A leucine on one helix of the target, a bacterial PTS EIIA type-2 domain-containing protein, sits where side chains from a nanobody's CDR1, CDR3 and framework converge. The designs below form a ranked series of variants of that nanobody. All structures are predicted, and every statement about binding is computed from them rather than measured.

Target sequence: MQLSHYMTPESIVVPLKATTKLEVLEELVTELSKRTGIANPKSLLHAIEEREACSSTFLPMGVAVPHARVPEVSDITMIAGIAPEGIMDAGDPSSLTAHVFCLFFSSTEEKEFGKHLKLLARIAAVFSDPDFVAKISHMTKPDQIFSAIQKRERQIEKE

Starting nanobody: QVQLQESGGGLVQPGGSLRLSCAASGSTSSIHLMGWYRQAPGKQRELVAAILTVGARDYADSVKGRFTISRDNAKNTVYLQMNSLKPEDTAVYYCTAIDLRTTEQYWGQGTQVTVSS

Modelled complex:
């Protein structure tokens, strides 16, 4: 599985206008719904918010992975966002900050759940290097960001 | 070549607690996700909980607030603390692990959890 299979340069929002965690989720779900034609962004946003409230997806290296299983998608549907100044997880005891957001929805069908877990593991691997996260967070062009992710994935596969 | 060994299953009364352990051995350096699935008789395996090496956690809706997954990275071991157990939690619990490079998913042999008065 490759993370870049679920992305294009068009699925990267840079920079995010949002300044809070909830604003990031709203911005990314709104953009994802627009680009995919899914009719009810409020339902998607509710699902993401409920999932995030149970357990934060902010990771120590500066990436967050907001995600939920929803019936509105038949396969993984992803959007990414870059917050150059970072967004703090203010309500969580860890108070981690994220600069890169990989938001995705996956199918509620049990046969598709294996993809969900594999994608989480892959995102964690791609962004496991804080220097790579810092590099991405200063990029301003979606094509450049996408190419950097593809290169990072090739490096991981060789190691 | 990852091997997973579960332990900690057993018989417990409703409202009781159990703690499951799963130790990973072999070529574990590229394991980035571990977790627990369960399978009740006549049902498909379903997620219970998963944890990334870096700490993010997922839970099934049916176990939120009752079960806690944790990981000891030094021992390559995950734990599932199961509190407020209900008869519907009765199942074989399987440990799983995902390799970041191959995305191959490994499974343990399973441990039986039975919740009955």
């Amino acid at each position: 599985m490759q993370l870049s299979h679920y992305m294009t340069p068009e699925s990267i929002v840079v920079p995010l206008k949002a300044t809070t965690k909830l604003e990031v989720l709203e911005e990314l779900v709104t953009e994802l719904s627009k680009r995919t034609g899914i009719a009810n962004p409020k339902s998607l946003l509710h699902a993401i918010e409920e999932r995030e409230a149970c357990s934060s997806t902010f990771l120590p290296m500066g990436v967050a992975v907001p995600h939920a299983r929803v019936p509105e998608v038949s396969d993984i549907t992803m959007i990414a966002g870059i917050a150059p100044e970072g967004i703090m997880d203010a309500g969580d005891p860890s108070s981690l900050t994220a600069h890169v957001f990989c938001l995705f929805f996956s199918s509620t069908e049990e046969k598709e759940f294996g993809k969900h877990l594999k994608l989480l593991a892959r995102i964690a691997a791609v962004f496991s290097d804080p220097d790579f996260v810092a590099k991405i967070s200063h990029m301003t062009k979606p094509d450049q960001i996408f190419s950097a992710i593809q290169k990072r994935e090739r490096q991981i596969e060789k190691e | 070549q990852v091997q997973l060994q579960e332990s900690g299953g057993g018989l417990v009364q409703p409202g009781g607690s159990l703690r499951l352990s799963c130790a990973a051995s072999g070529s574990t350096s590229s394991i980035h996700l571990m977790g627990w699935y369960r399978q009740a008789p006549g049902k498909q395996r379903e997620l219970v909980a998963a944890i990334l090496t870096v700490g993010a956690r997922d839970y099934a809706d049916s176990v939120k607030g009752r079960f806690t997954i944790s990981r000891d990275n030094a021992k390559n071991t995950v734990y599932l603390q199961m509190n407020s157990l209900k008869p519907e939690d009765t199942a074989v619990y399987y440990c799983t692990a995902i390799d970041l490079r191959t995305t191959e998913q490994y499974w343990g042999q399973g441990t039986q959890v039975t919740v009955s008065s």

Numbering is sequential along each chain and follows no antibody scheme. The leucine is target L117, on a helix that presents residues from F113 to A125. The binder's CDR2 reaches across to target R51, H67 and the loop from S55 to M61, while CDR3 lies near the target's terminal residues, M1 and E159. Each design is made from, and compared with, the best so far, called the reference.

The first design carries R57A in CDR2, where the binder's arginine hydrogen-bonds through its backbone to target R51 and S55. It is predicted to bind better and becomes the reference. Alanine keeps the backbone bond to R51, which needs no long side chain, and removing a positive charge near that target arginine may account for the gain.

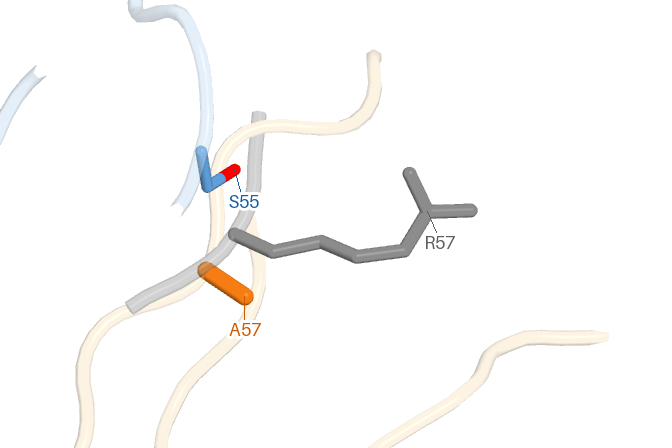
R57A beside target S55, with the old side chain in gray, the new one in orange and the target in blue. Each close-up shows one of several predicted models, with close polar atoms joined by dashes; some don't hold up in repeat predictions, and the text doesn't count them.

In CDR1, L33F replaces a leucine that rests against target L117. The design is predicted to bind far worse, and leucine stays. The model cannot place this variant reliably, so no new contacts can be read, although a rigid aromatic ring may simply be too large for the space beside the helix.

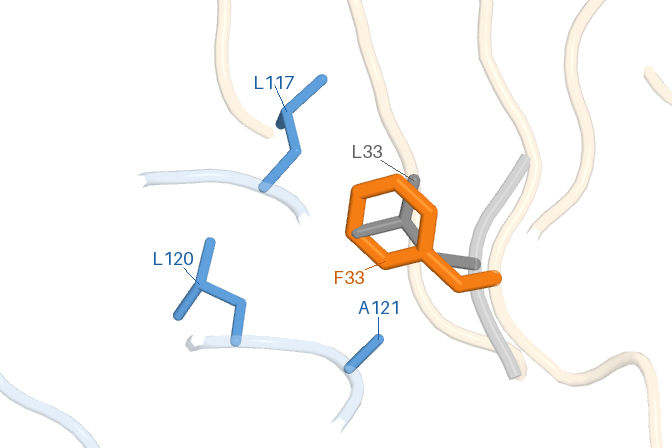
L33F with target L117, L120 and A121.

T103L alters a CDR3 threonine that touches target M1 and hydrogen-bonds to its backbone. Predicted binding is worse, and the edit is dropped. Leucine lies against target A121 and R122 instead. Elsewhere, binder D61 gains a salt bridge to target R69, but binder L52 and I98 lose contact with target L120 and K118, respectively. The larger side chain seems to disturb the fit beyond its own position.

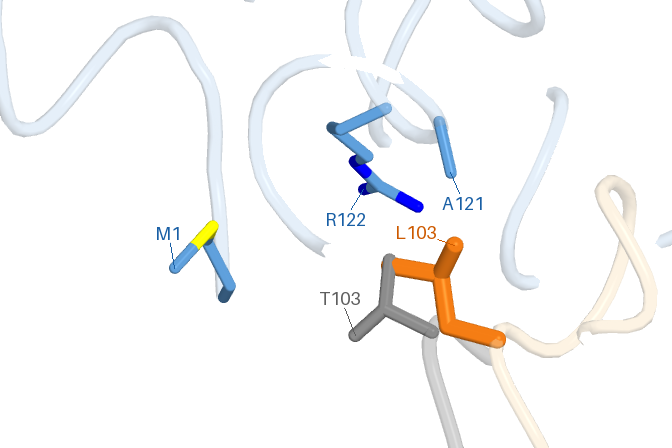
T103L with target M1, A121 and R122.

T103Y puts an aromatic residue in place of the same threonine, with its bond to target M1. This design is also predicted to bind worse, so threonine remains. Tyrosine preserves the M1 interactions and adds both packing and a hydrogen bond with target R122. The contacts do not explain the loss, though the two replacements together suggest a preference for a small residue.

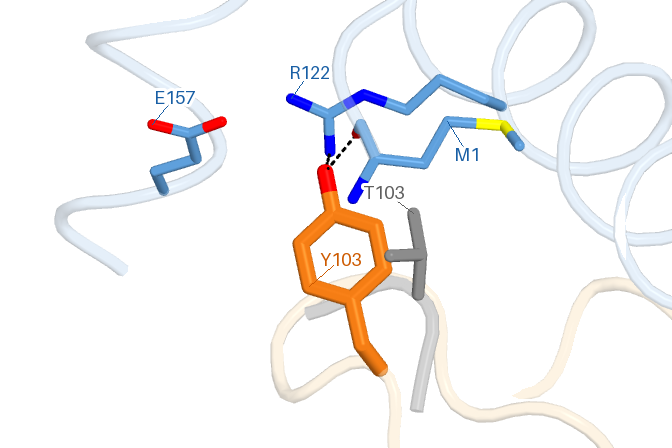
T103Y with target M1, R122 and E157.

H32A shortens a CDR1 histidine that only grazes target A121, A124 and A125. The design is predicted to bind better, and the edit joins R57A in the reference. Alanine settles against target A121, and binder R101 gains a backbone hydrogen bond to target R122. A methyl group probably suits this flat, alanine-rich face of the helix better than a polar ring does.

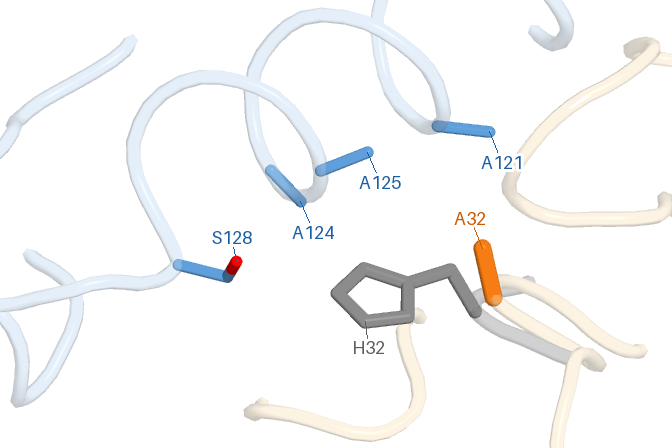
H32A with target A121, A124, A125 and S128.

T103Y is next made in this new background, where the threonine contacts target K118 and R122 as well as touching and bonding to M1. The variant is again predicted to bind worse and is set aside. Tyrosine lies against target R122 and hydrogen-bonds to it, but the M1 and K118 contacts disappear, as does the backbone bond from binder R101 to R122. Compact threonine appears to fit among these neighbours more easily.

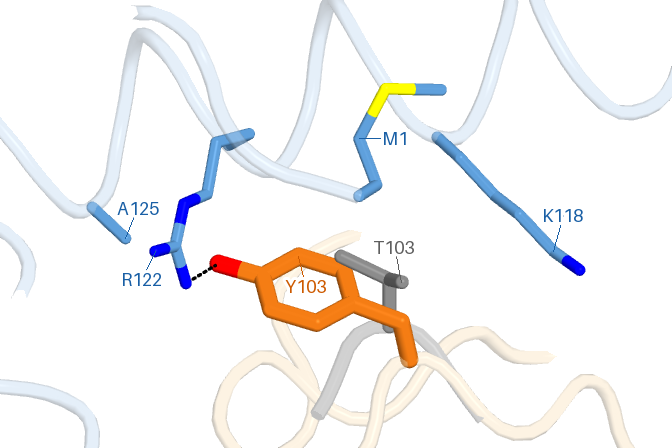
T103Y with target M1, K118, R122 and A125.

A32E introduces a charge where the binder's alanine meets target A121. The design is predicted to bind far worse, leaving alanine in place. Glutamate reaches both A121 and A124, and binder V54 picks up target P60, but the carboxylate finds no charged partner. The cost of stripping water from an acid against a nonpolar surface probably outweighs the added packing.

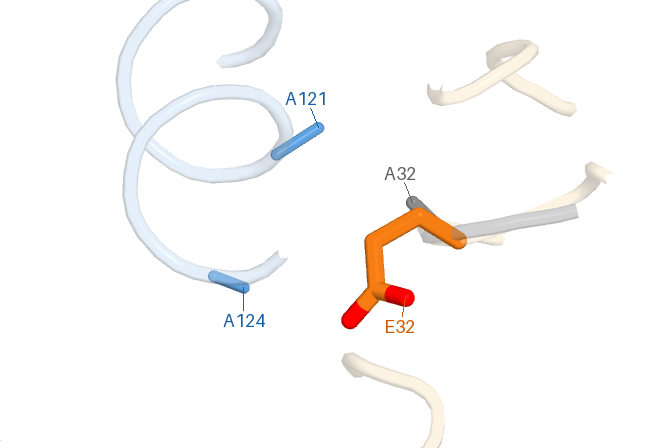
A32E with target A121 and A124.

In CDR2, A56D replaces an alanine in light contact with target S55, S56, T57 and L59. Binding is predicted to be far worse, and the reference is unchanged. Aspartate forms a salt bridge with target R51 and leans on T57, which would ordinarily look favorable. One possibility is that its charge is poorly tolerated so near the loop backbone and binder D58, which already pairs with R51.

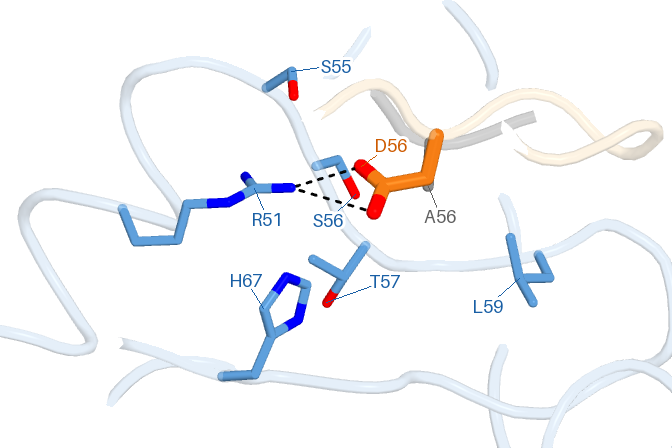
A56D with target R51, S55, S56, T57, L59 and H67.

V54I adds one carbon to a CDR2 valine that sits against target L59 and M61. The design is predicted to bind worse, so valine is retained. Isoleucine keeps L59 but exchanges M61 for target A124, while binder L47 gains contact with target L117. Valine may match the loop more closely, making even this conservative edit costly.

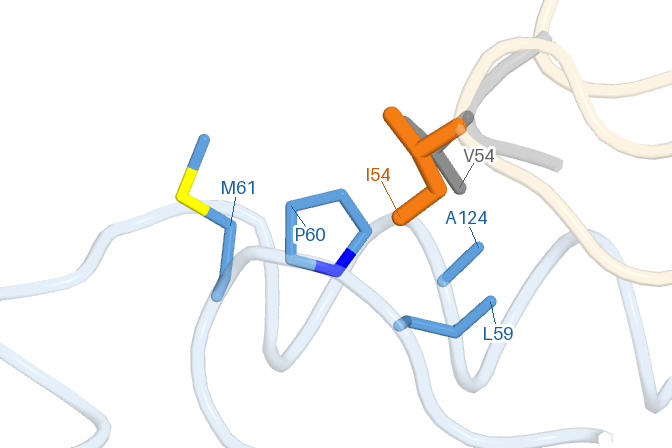
V54I with target L59, P60, M61 and A124.

L100G removes the CDR3 side chain that lies on target A125. This design is predicted to bind far better and becomes the reference, carrying R57A and H32A with it. Glycine merely brushes target A121, R122 and A125. Binder L47 gains contact with target L117, and binder L52 loses A124. These small shifts hardly explain so large a gain, but relief of crowding, or the backbone freedom of glycine, may let CDR3 sit more comfortably on the helix.

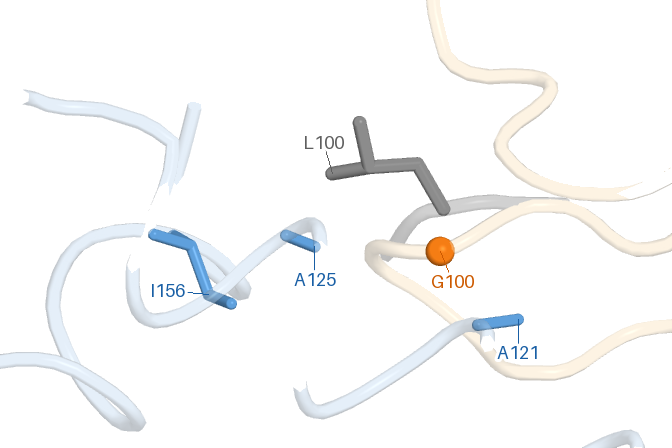
L100G with target A121, A125 and I156.

R101S changes the adjacent binder arginine, which touches target E159, hydrogen-bonds to that residue's backbone, and uses its own backbone to bond to target R122. The design is predicted to bind about as well as the reference and is not carried forward. Serine loses E159 but keeps the bond to R122, and binder G100 gains a backbone bond to the same residue. The E159 contact therefore seems dispensable, or at least replaceable.

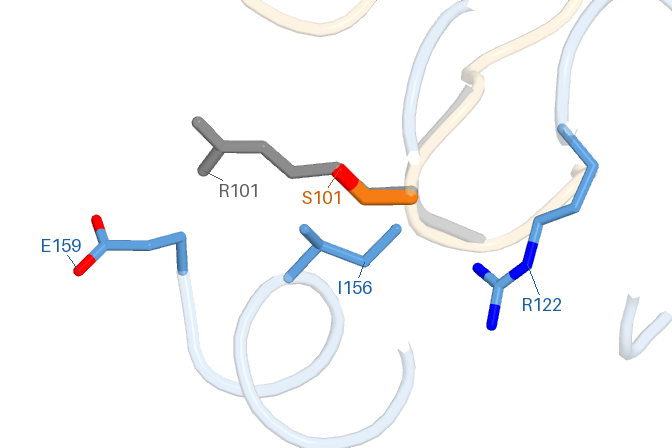
R101S with target R122, I156 and E159.

L52Y enlarges a CDR2 leucine that spans target L59 in the loop and L120 in the helix. Predicted binding is far worse, and leucine is kept. Tyrosine retains both partners, adds A124 and hydrogen-bonds to the L120 backbone, while binder L33 and V54 gain target L120 and P60, respectively. The richer contacts do not account for the result. They may reflect a bulky ring forced into a space sized for leucine.

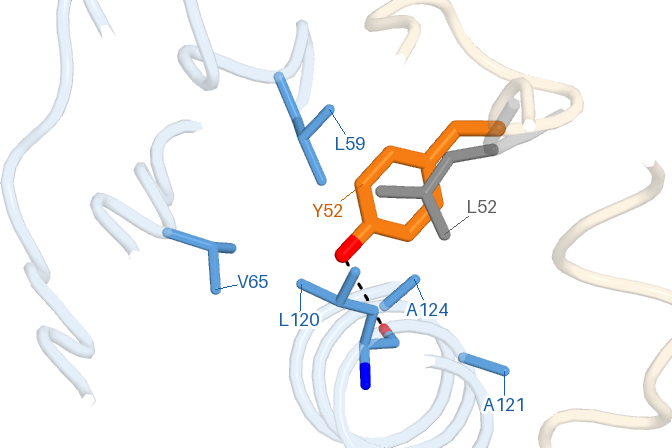
L52Y with target L59, V65, L120, A121 and A124.

A56T returns to the CDR2 alanine, which now rests on target T57. Predicted binding is essentially unchanged, and the reference keeps alanine. Threonine maintains that contact and hydrogen-bonds to target R51 and the backbones of S55 and S56, but binder L47 loses target L117. The new bonds may only repay that loss and the burial of a hydroxyl. Since threonine is close to aspartate in size, charge is the likelier problem with A56D.

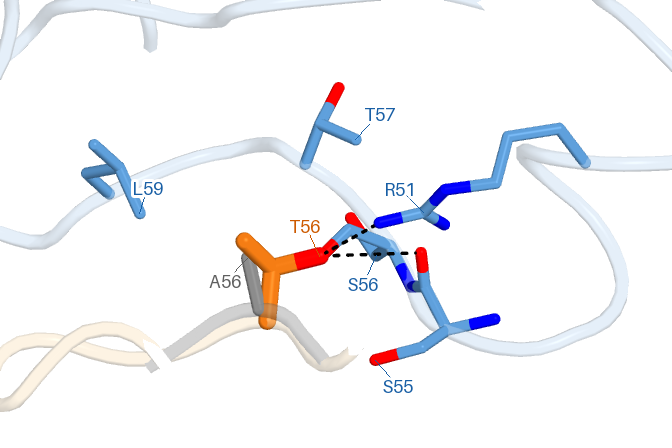
A56T with target R51, S55, S56, T57 and L59.

D58A removes a CDR2 carboxylate that forms a salt bridge with target R51 and hydrogen-bonds to H67 and H116, while also lying against H67. The design is predicted to bind worse, so aspartate stays. Alanine makes no consistent contact with the target, and binder A56 loses its hold on target T57. The arginine and histidines apparently form a site well suited to an acid at this position.

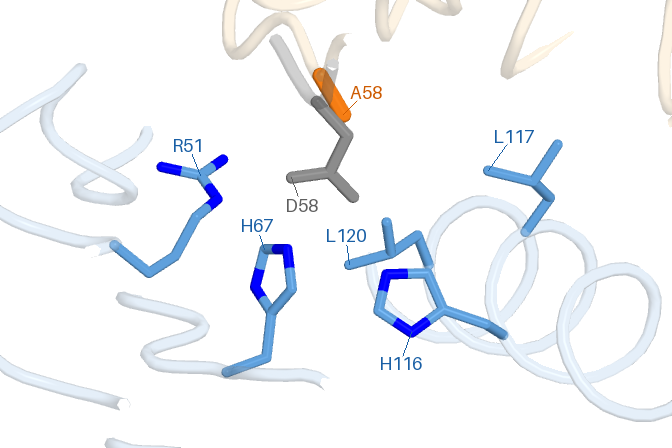
D58A with target R51, H67, H116, L117 and L120.

In CDR3, I98M replaces an isoleucine that covers target L117, K118 and A121. The variant is predicted to bind worse and is not kept. Methionine touches the same residues, so the contacts offer no explanation. Its flexible chain may cost more to hold still than the branched side chain of isoleucine.

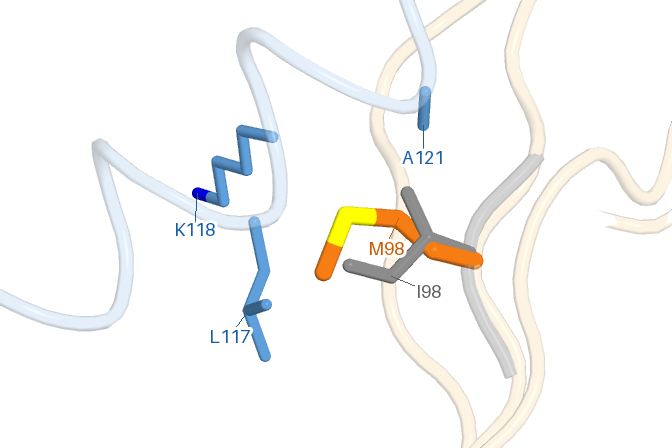
I98M with target L117, K118 and A121.

T102D places an acid at a CDR3 position where threonine makes only glancing contact with target M1. The design is predicted to bind much as the reference does, and threonine is retained. Aspartate skims target M1 and R122 without forming a salt bridge. The position probably remains exposed enough to water for the charge to matter little.

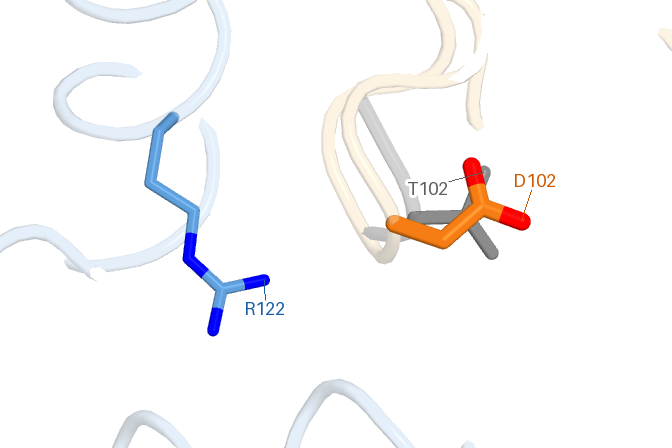
T102D with target R122.

G100W puts the largest side chain where the binder's glycine lies loosely beside target A121, R122 and A125. The design is predicted to bind far worse, and glycine stays. Tryptophan contacts target A125 and I156 and bonds through its backbone to R122. Binder L52 regains target A124, while binder T103 loses R122. With both leucine and tryptophan ranking far below glycine, bulk or reduced backbone freedom is the likely penalty.

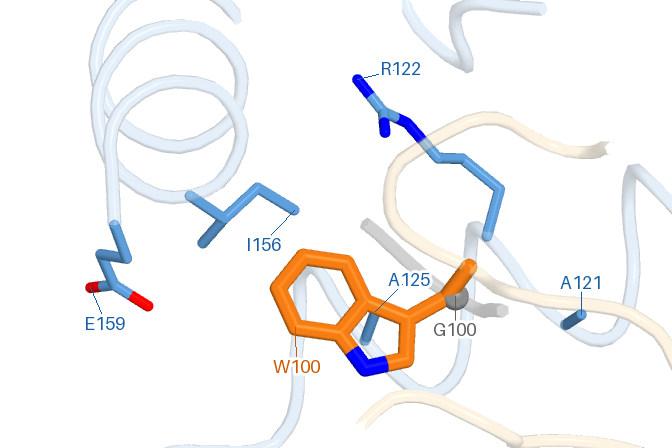
G100W with target A121, R122, A125, I156 and E159.

The best design of the series combines H32A, R57A and L100G. It is predicted to bind far better than the starting nanobody, and its interface is modelled with confidence.

Final nanobody: QVQLQESGGGLVQPGGSLRLSCAASGSTSSIALMGWYRQAPGKQRELVAAILTVGAADYADSVKGRFTISRDNAKNTVYLQMNSLKPEDTAVYYCTAIDGRTTEQYWGQGTQVTVSS

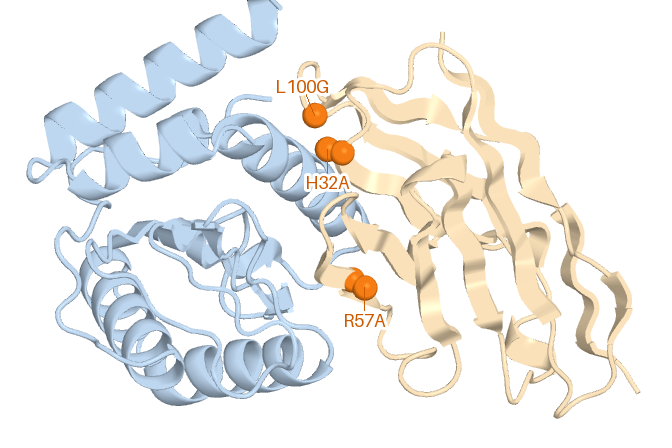
The final complex, with the target in pale blue, the binder in pale orange and the side chains that differ from the start as orange spheres.

Against this target, the predictions favor a closely fitted hydrophobic surface next to a charged anchor. Binder L33, Y37, L47, A50 and I98 surround target L117, while binder L52 and V54 extend the patch to target L120, L59 and M61. Where this surface is varied, the existing branched aliphatic residues do best: leucine at 33 and 52, valine at 54 and isoleucine at 98. The anchor is binder D58, whose carboxylate engages target R51, H67 and H116.

Around that core, the predictions favor small binder residues: alanine at 32 and glycine at 100 facing the helix, alanine at 57 where the backbone does the bonding, alanine or threonine at 56, and threonine at 103 beside target M1. Serine at 101 and aspartate at 102 are tolerated. The edits to avoid are aromatic rings at 33, 52 and 100, larger side chains at 103, acids at 32 and 56, and removal of the acid at 58. Several of these add contacts yet lower predicted binding, so the size and charge of a side chain are better guides here than how much of the target it touches.